Variants of an antibody Fv against a lumazine-binding protein from Psychroflexus

Target, possibly a single domain of the Psychroflexus lumazine-binding protein: MKKAISIAVLLFFSSWQIHAQTADEVVDSFFEALNSKDHQTLGALCLDDMQLHTLSLSDEIVLNSQSKQGFIEGVKSIPEETEIFEKIISKESIVTEHLAQYTLPYSFYVNDKRSHTGINVISLLKTKQGWKISYIADTRKKS

Starting Fv: VH: QVQLVQSGAEVKKPGASVKVSCKASGYFLVNEFIHWVRQAPGQGLEWMGYIVFHSKRKKYNEKFRGKATMTSDTSASTAYMELSSLRSDDTAVYYCARGPPRDDALDYWGQGTTVTVSS VL: DIVMTQSPSTLSASVGDRVTITCKASQDIDYYLAWYQQKPGKAPKLLISDADSLESGVPSRFSGSGSGTEFTLTISSLQPDDFATYFCQQTLDLRATFGQGTKLEIK

Folding the sequences together gives this model.
């Protein structure tokens, strides 16, 4: 009985010490999850109604719009043997108490080969469940 | 200002192992790369692999799979490369290097660690 | 893997000469190429990135050119301090590969 109580108390205190993620940590976690194709973590970091816009700048300017669900399904559809990596070049941000914005130039690699470059803009809101990504816009230019 | 400081020279016998350290200082972005490059005496530069410092994602040049093991300790700001089952042709200078975030050119190099394998 | 081939392997030149070193890639690497200088007993030093972009603090007598599969490093007026080995590296892929090097001997 005492051993069971002590184990339960230790587990409880350990859980209580877990620090809530900052906006910066959410953004970092997003790219780590993307780069490992961890679609479950990607979904947990984003609002349910998150939207994404991508502007492709290659031969013709093409706008693609997708929902969170479309984005997650896109990541799930990447073949297991295909490796992706988004390399963040710099990070500029404005972070307030409940709203954050990040501007993130990047290079994107497929199987370690440069595929395209661009700029991300990521907006976040501090909800009751913590910081969540509310919107993503990016540009891309093929290499 | 980024600096990479490597561990000192090592003399080893065939069959031993060695662990080279590369301590980084200065500013890091979350997905910064540390590359390992070797240079045998009188030879050119040979890419061994990379490790992403924080996520521990890694890739080896196939020539060094099973020979080299790359790790990193983010709390110590240190990357490591361990060479196992050393042979005389593992004698070389081993460099760690990183580049600016925007590309894969390598603008910051450690001073190099000489590993000598002799009987 | 992308193979990088340098020429010449050794180059002898006098102070004041204009020298060029050539690097060829086994496939189109656009402008994703870097040049390094290495002096005996020292780590390599980055001179040029993106084929033609001079790194901060590198003397203006160094220049790079080329795209696609052929690239050159030029020293417009060779100085005694330029005695070194020069390497090219493709930067298109994360799996870096280097040229075999060109030893520049001043005579």
């Amino acid at each position: 009985m005492k051993k069971a109580i002590s184990i339960a108390v230790l587990l409880f205190f350990s859980s209580w010490q877990i620090h809530a993620q900052t906006a910066d940590e959410v953004v970092d976690s997003f790219f780590e999850a993307l780069n490992s194709k961890d679609h479950q973590t990607l979904g947990a970091l984003c609002l349910d109604d998150m939207q994404l816009h991508t502007l492709s700048l290659s031969d013709e300017i093409v706008l693609n719009s997708q929902s969170k669900q479309g984005f997650i399904e896109g990541v799930k559809s990447i073949p297991e043997e295909t490796e992706i990596f988004e390399k963040i070049i710099s990070k500029e941000s404005i972070v307030t108490e409940h709203l954050a914005q990040y501007t993130l130039p990047y290079s994107f690699y497929v199987n370690d080969k440069r595929s395209h470059t661009g700029i991300n803009v990521i907006s976040l809101l501090k909800t009751k469940q913590g910081w969540k990504i509310s919107y993503i816009a990016d540009t891309r230019k093929k290499s | 200002q980024v600096q990479l400081v490597q561990s000192g020279a090592e003399v080893k016998k065939p069959g031993a192992s060695v662990k080279v350290s590369c301590k980084a200082s200065g500013y890091f972005l979350v997905n910064e790369f540390i590359h390992w490059v070797r240079q045998a005496p009188g030879q050119g530069l040979e890419w061994m692999g990379y490790i992403v410092f924080h996520s521990k994602r890694k890739k080896y040049n196939e020539k060094f799979r099973g020979k080299a093991t790359m790790t990193s300790d983010t709390s110590a700001s240190t990357a490591y490369m361990e060479l196992s089952s050393l042979r005389s042709d593992d004698t070389a200078v081993y460099y760690c290097a990183r580049g600016p975030p925007r590309d894969d050119a390598l603008d910051y190099w450690g001073q190099g660690t000489t590993v000598t394998v002799s009987s | 893997d992308i193979v990088m081939t340098q020429s010449p392997s050794t180059l002898s030149a006098s102070v004041g000469d204009r020298v060029t070193i050539t690097c060829k890639a086994s496939q189109d690497i656009d402008y994703y190429l870097a040049w390094y200088q290495q002096k005996p007993g020292k780590a390599p030093k980055l001179l040029i990135s993106d084929a033609d972009s001079l790194e901060s603090g590198v003397p203006s007598r160094f220049s790079g050119s080329g795209s696609g599969t052929e690239f050159t490093l030029t020293i417009s007026s060779l100085q005694p301090d330029d005695f070194a080995t020069y390497f090219c590296q493709q930067t298109l892929d994360l799996r870096a590969t280097f040229g075999q090097g060109t030893k520049l001997e001043i005579k």

The site centres on target strands bearing Phe85, Lys87, Tyr109, Lys113 and Arg114, flanked by loop residues Glu83, Ile89 and Asp112 and helical residues Asp28, Glu32 and Asn35. Binder residues carry the prefix H: (heavy chain) or L: (light chain), and target residues have none. Numbering is sequential along each chain. All structures and binding changes described here are computed, with none measured in the laboratory.

1. In the starting design, H:Tyr50 lies against Asp112 and hydrogen-bonds to it. H:Arg57 forms salt bridges with Glu83 and Asp112, bonds to the Ile84 backbone and rests on Phe85. Were the binder to take on H:Y50H + H:R57W, the predicted result would be a large loss of binding. The variant cannot be placed reliably on the target. Removing a positive charge beside acidic residues may contribute, and the starting design remains the current lead.

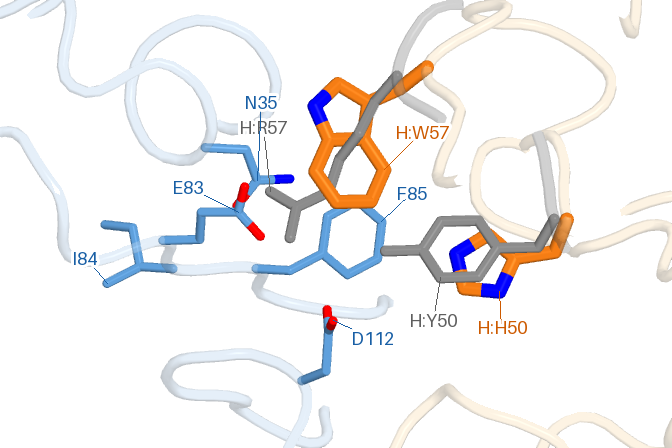
H:Y50H + H:R57W near Glu83, Phe85 and Asp112, with old side chains gray, new ones orange and target residues blue. Here and below, any dashes link polar atoms that lie close in one sampled model; the text goes by what most predictions agree on, which may be fewer bonds.

2. The change is H:N31T, where the asparagine touches Phe85 and hydrogen-bonds to the Glu86 backbone. The predicted hold on the target is much tighter, and this variant becomes the current lead. H:Thr31 keeps Phe85, adds Lys87 and bonds to the Ile88 backbone instead, while H:Arg57 loses its salt bridge to Glu83. A short, branched side chain with a hydroxyl probably suits this strand by combining packing with backbone recognition.

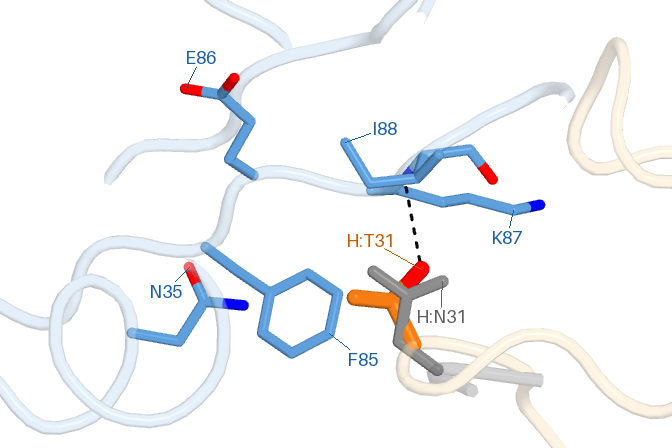
H:N31T beside Phe85, Glu86, Lys87 and Ile88.

3. H:V52I + L:Y32D alters a valine contacting Phe85 and a tyrosine lying against Arg114. Predicted binding is down relative to the current lead. H:Ile52 still meets Phe85, and L:Asp32 forms a salt bridge with Arg114. The ion pair may be a poor substitute for aromatic packing, although the bulkier isoleucine could also be responsible.

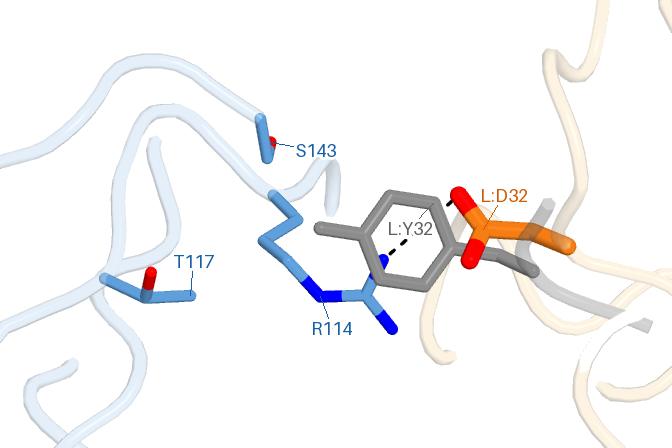
L:Y32D with Arg114, Thr117 and Ser143.

4. L:Asp93 rests against Lys113. Under L:D93Y, the modelled interface becomes neither appreciably stronger nor weaker, and the change is not kept. The tyrosine touches Asp112 and Lys113, L:Leu92 reaches Lys113, and the L:Arg95 backbone bonds to Asp112. Loss of the bond from the L:Thr91 backbone to Arg114 may offset these additions.

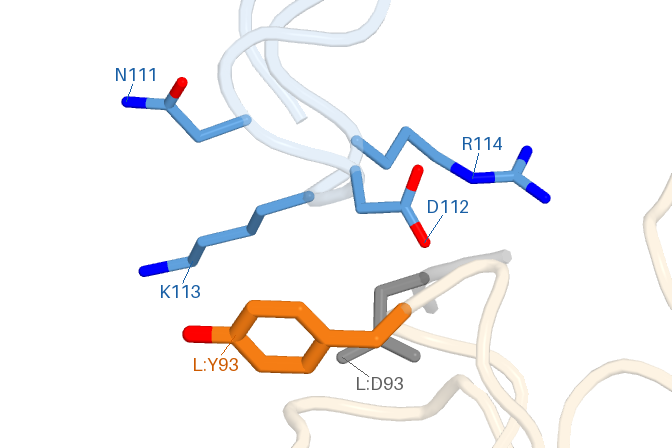
L:D93Y alongside Asp112, Lys113 and Arg114.

5. H:Phe33 sits against Phe85 and Lys87, and H:Tyr50 touches and hydrogen-bonds to Asp112. Were the binder to adopt H:F33L + H:Y50K, the expected result would be improved binding, so both changes are carried forward. H:Leu33 retains only Phe85, H:Lys50 forms a salt bridge with Asp112, and L:Leu94 now reaches Phe85. The smaller leucine may let the binder settle around that ring, but this step does not separate its effect from the added charge.

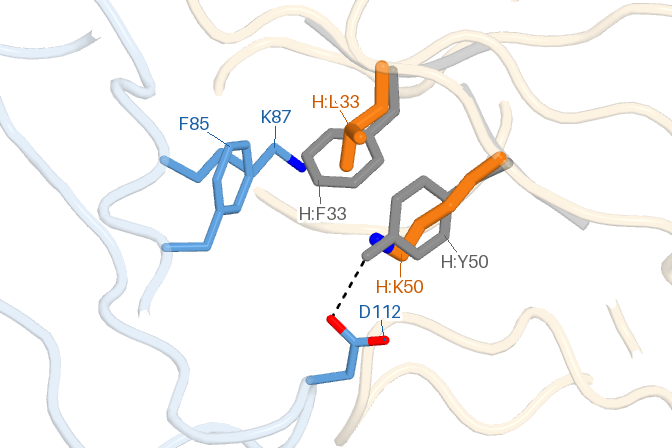
H:F33L + H:Y50K with Phe85, Lys87 and Asp112.

6. The changes are H:L29I + H:R102W, at residues that both contact Ile89. The computed hold on the target is much looser. No dependable binding geometry emerges, so contacts cannot explain the loss or assign it to either change.

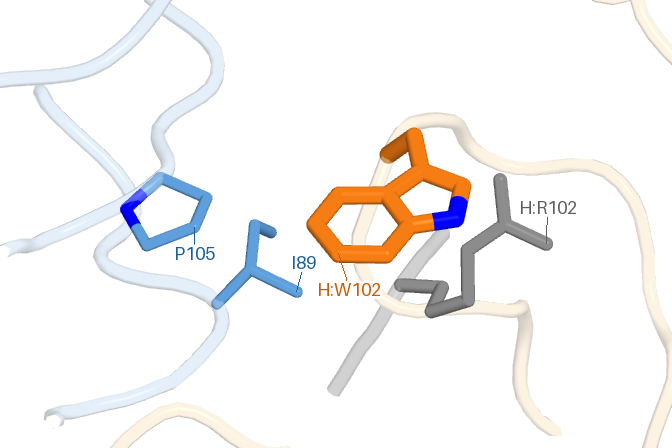
H:R102W near Ile89 and Pro105.

7. H:T31F + H:R57F replaces the threonine that meets Phe85, Lys87 and the Ile88 backbone, and the arginine that touches Phe85 and now bonds to the Asn35 and Ile84 backbones. Predicted binding is sharply down against the current lead, and the binder's placement is uncertain. Phenylalanine side chains cannot supply those hydrogen bonds, which plausibly contributes.

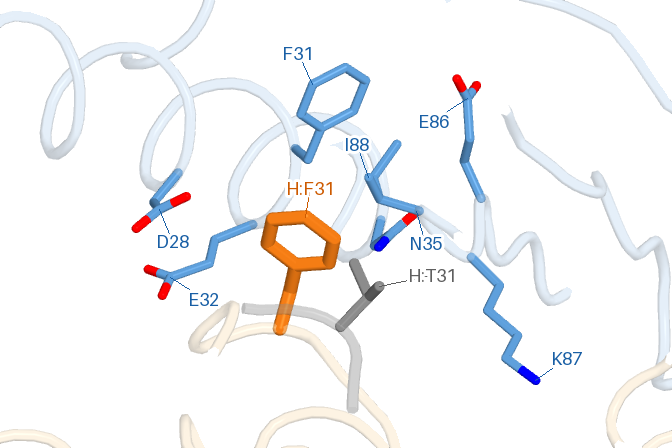
H:T31F among Glu32, Asn35, Lys87 and Ile88.

8. H:Lys50 pairs with Asp112, whereas H:Pro100 has no persistent target contact. Under H:K50Y + H:P100D, the modelled interface becomes stronger, and the variant takes over as the current lead. The restored tyrosine packs against and bonds to Asp112, and the H:Asp100 backbone bonds to Lys87. L:Arg95 and, despite its like charge, L:Asp93 also close on Asp112, while L:Thr91 loses its backbone bond to Arg114. The gain may reflect better enclosure of Asp112, a loop better arranged around Lys87, or both.

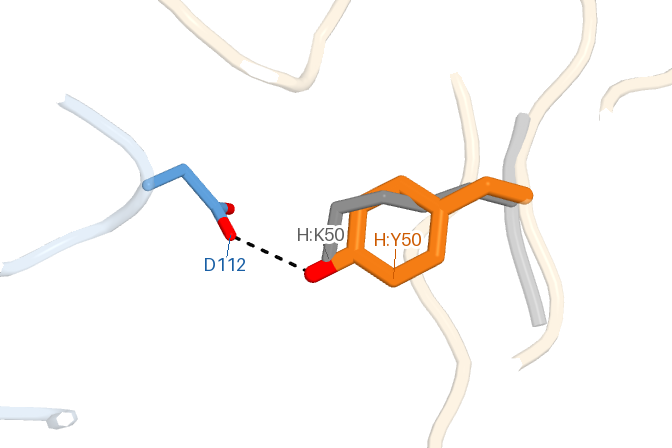
H:K50Y beside Asp112.

9. H:Thr31 engages Phe85, Lys87 and the Ile88 backbone, while L:Tyr32 lies on Arg114 and hydrogen-bonds to Ser143. Were the binder to take on H:T31N + L:Y32F, predicted binding would fall. H:Asn31 touches only Lys87, and L:Phe32 keeps both neighbours without the hydrogen bond. H:Val30 leaves Glu32, and H:Arg57 trades its Asn35 bond for a salt bridge to Asp112. Step 2 suggests that losing the threonine accounts for at least part of the decline.

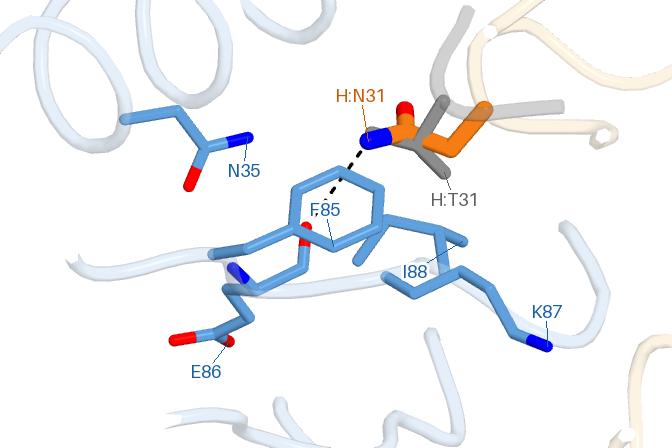
H:T31N with Asn35, Phe85, Lys87 and Ile88.

10. The changes are H:L33E + L:Q27N, where the leucine contacts Phe85 and Lys87 and the glutamine hydrogen-bonds to Lys113. The expected hold on the target is looser. H:Glu33 pairs with Lys87 but leaves Phe85, and the shorter L:Asn27 makes no lasting contact. Backbone bonds from H:Pro101 to Lys87 and from H:Arg102 to Arg114 disappear, as does H:Asp104 packing against Tyr109, although L:Thr91 regains Arg114. The new salt bridge apparently does not repay these losses.

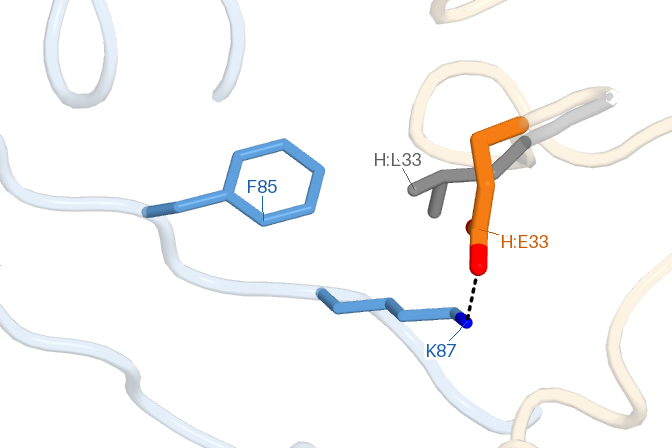
H:L33E next to Phe85 and Lys87.

11. H:R57Y + L:Y32T replaces the arginine spanning Asn35, Ile84 and Phe85 and the tyrosine contacting Arg114 and Ser143. Computed binding is down relative to the current lead. H:Tyr57 bonds only to Glu83, and L:Thr32 merely grazes Arg114. A backbone bond to Arg114 passes from H:Arg102 to H:Asp103, and L:Asp93 pairs with Lys113. Reduced packing at both changed positions and the lost bonds to the target backbone are plausible causes.

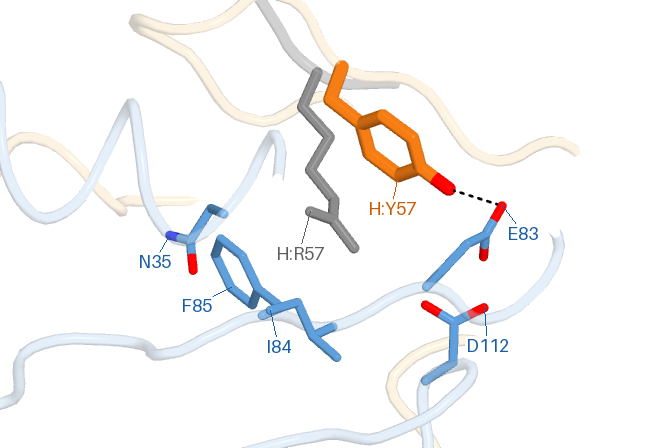
H:R57Y near Asn35, Glu83, Ile84 and Phe85.

12. H:Thr31 meets Phe85, Lys87 and the Ile88 backbone. H:Asp104 forms salt bridges with Lys87 and Arg114, and both touches and bonds to Tyr109. Under H:T31S + H:D104Y, the modelled interface becomes much weaker. Serine preserves the threonine's contacts, but H:Tyr104 lies against Ile89, Ser107 and Arg114, bonding to Ser107. H:Pro101 and H:Arg102 also lose their backbone bonds. Removal of the carboxylate between basic residues is the likelier cause, though it is not tested alone.

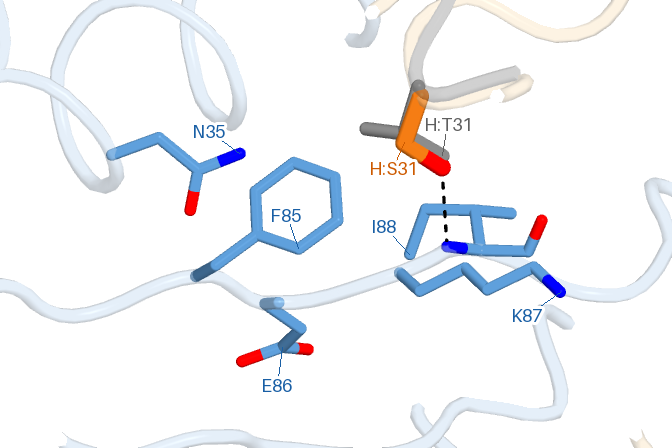
H:T31S beside Phe85, Lys87 and Ile88.

13. The H:Arg102 backbone bonds to Arg114, and L:Leu94 nestles among Phe85, Tyr109 and Asp112, sharing a main-chain hydrogen bond with the last. Were the binder to adopt H:R102W + L:L94Y, the predicted result would be a large loss of binding. H:Trp102 contacts Ile89 instead, while L:Tyr94 keeps the leucine's partners. Polar contacts to Asp112 and Arg114 appear elsewhere, but H:Leu33 no longer packs against Lys87, nor H:Asp104 against Tyr109. The larger rings may disturb the fit, although the contacts do not clearly explain so large a loss.

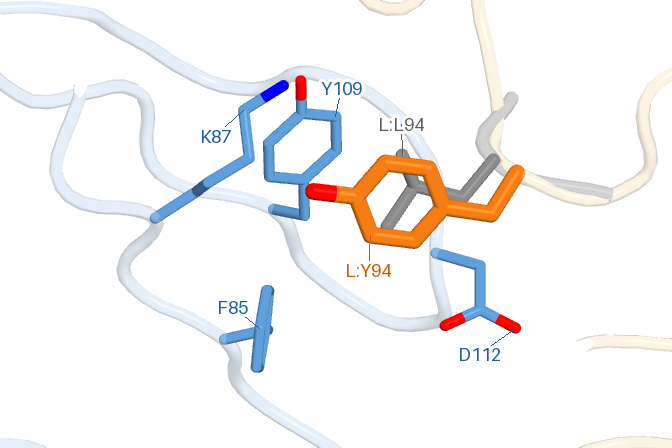
L:L94Y among Phe85, Lys87, Tyr109 and Asp112.

14. The changes are H:T31V + H:Y50R, at residues that hydrogen-bond to the Ile88 backbone and to Asp112, respectively. The predicted hold on the target is much looser, and no trustworthy arrangement of the complex results. Valine lacks the threonine hydroxyl, which may matter. Arginine may also fit poorly, though charge alone is an unlikely reason, since lysine is accommodated there in step 5.

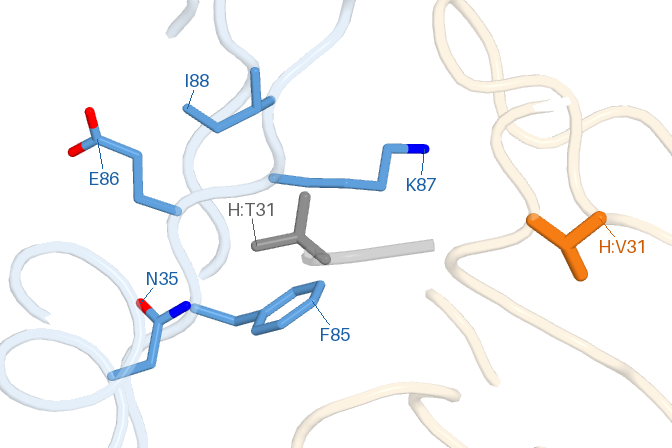
H:T31V, overlaid on the earlier design's pose, with Phe85, Lys87 and Ile88.

The highest-ranked design comes from step 8. It differs from the start by H:N31T + H:F33L + H:P100D and is predicted to bind far better, with a confidently modelled interface.

Final Fv: VH: QVQLVQSGAEVKKPGASVKVSCKASGYFLVTELIHWVRQAPGQGLEWMGYIVFHSKRKKYNEKFRGKATMTSDTSASTAYMELSSLRSDDTAVYYCARGDPRDDALDYWGQGTTVTVSS VL: DIVMTQSPSTLSASVGDRVTITCKASQDIDYYLAWYQQKPGKAPKLLISDADSLESGVPSRFSGSGSGTEFTLTISSLQPDDFATYFCQQTLDLRATFGQGTKLEIK

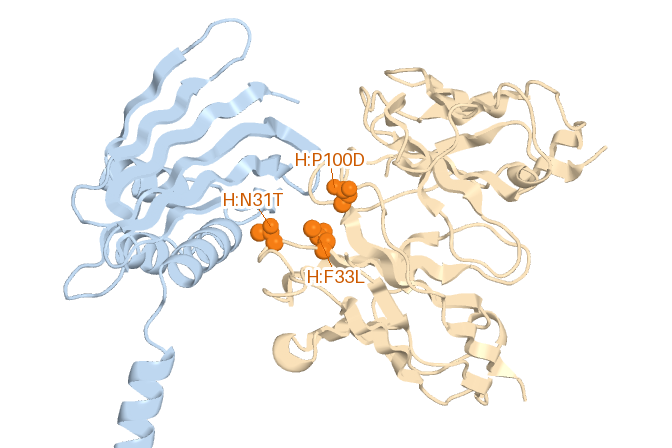
The whole final complex, with the target pale blue, the binder pale orange and side chains that differ from the start as orange spheres.

Against this target, the predictions favor compact side chains around Phe85 and Lys87. The clearest preference is for H:Thr31, which packs against both and bonds to the Ile88 backbone. H:Leu33, H:Val52 and L:Leu94 give Phe85 an aliphatic surround. Lys87 and Arg114 are best met by the acidic H:Asp104, supported by backbone bonds from H:Asp100, H:Pro101 and H:Arg102 and by the ring of L:Tyr32. Around the acidic Glu83 and Asp112, the favored design offers the hydroxyl-bearing ring of H:Tyr50 and the basic H:Lys59 and L:Arg95, while H:Arg57 donates hydrogen bonds to nearby target backbone.

The predictions disfavor variants that lose H:Thr31, replace L:Tyr32, put an acid in place of H:Leu33, or introduce aromatic rings at H:Arg57, H:Arg102, H:Asp104 or L:Leu94. Most of this evidence comes from paired changes, so individual contributions remain uncertain. A new salt bridge is no assurance of better predicted binding when packing is given up to make it.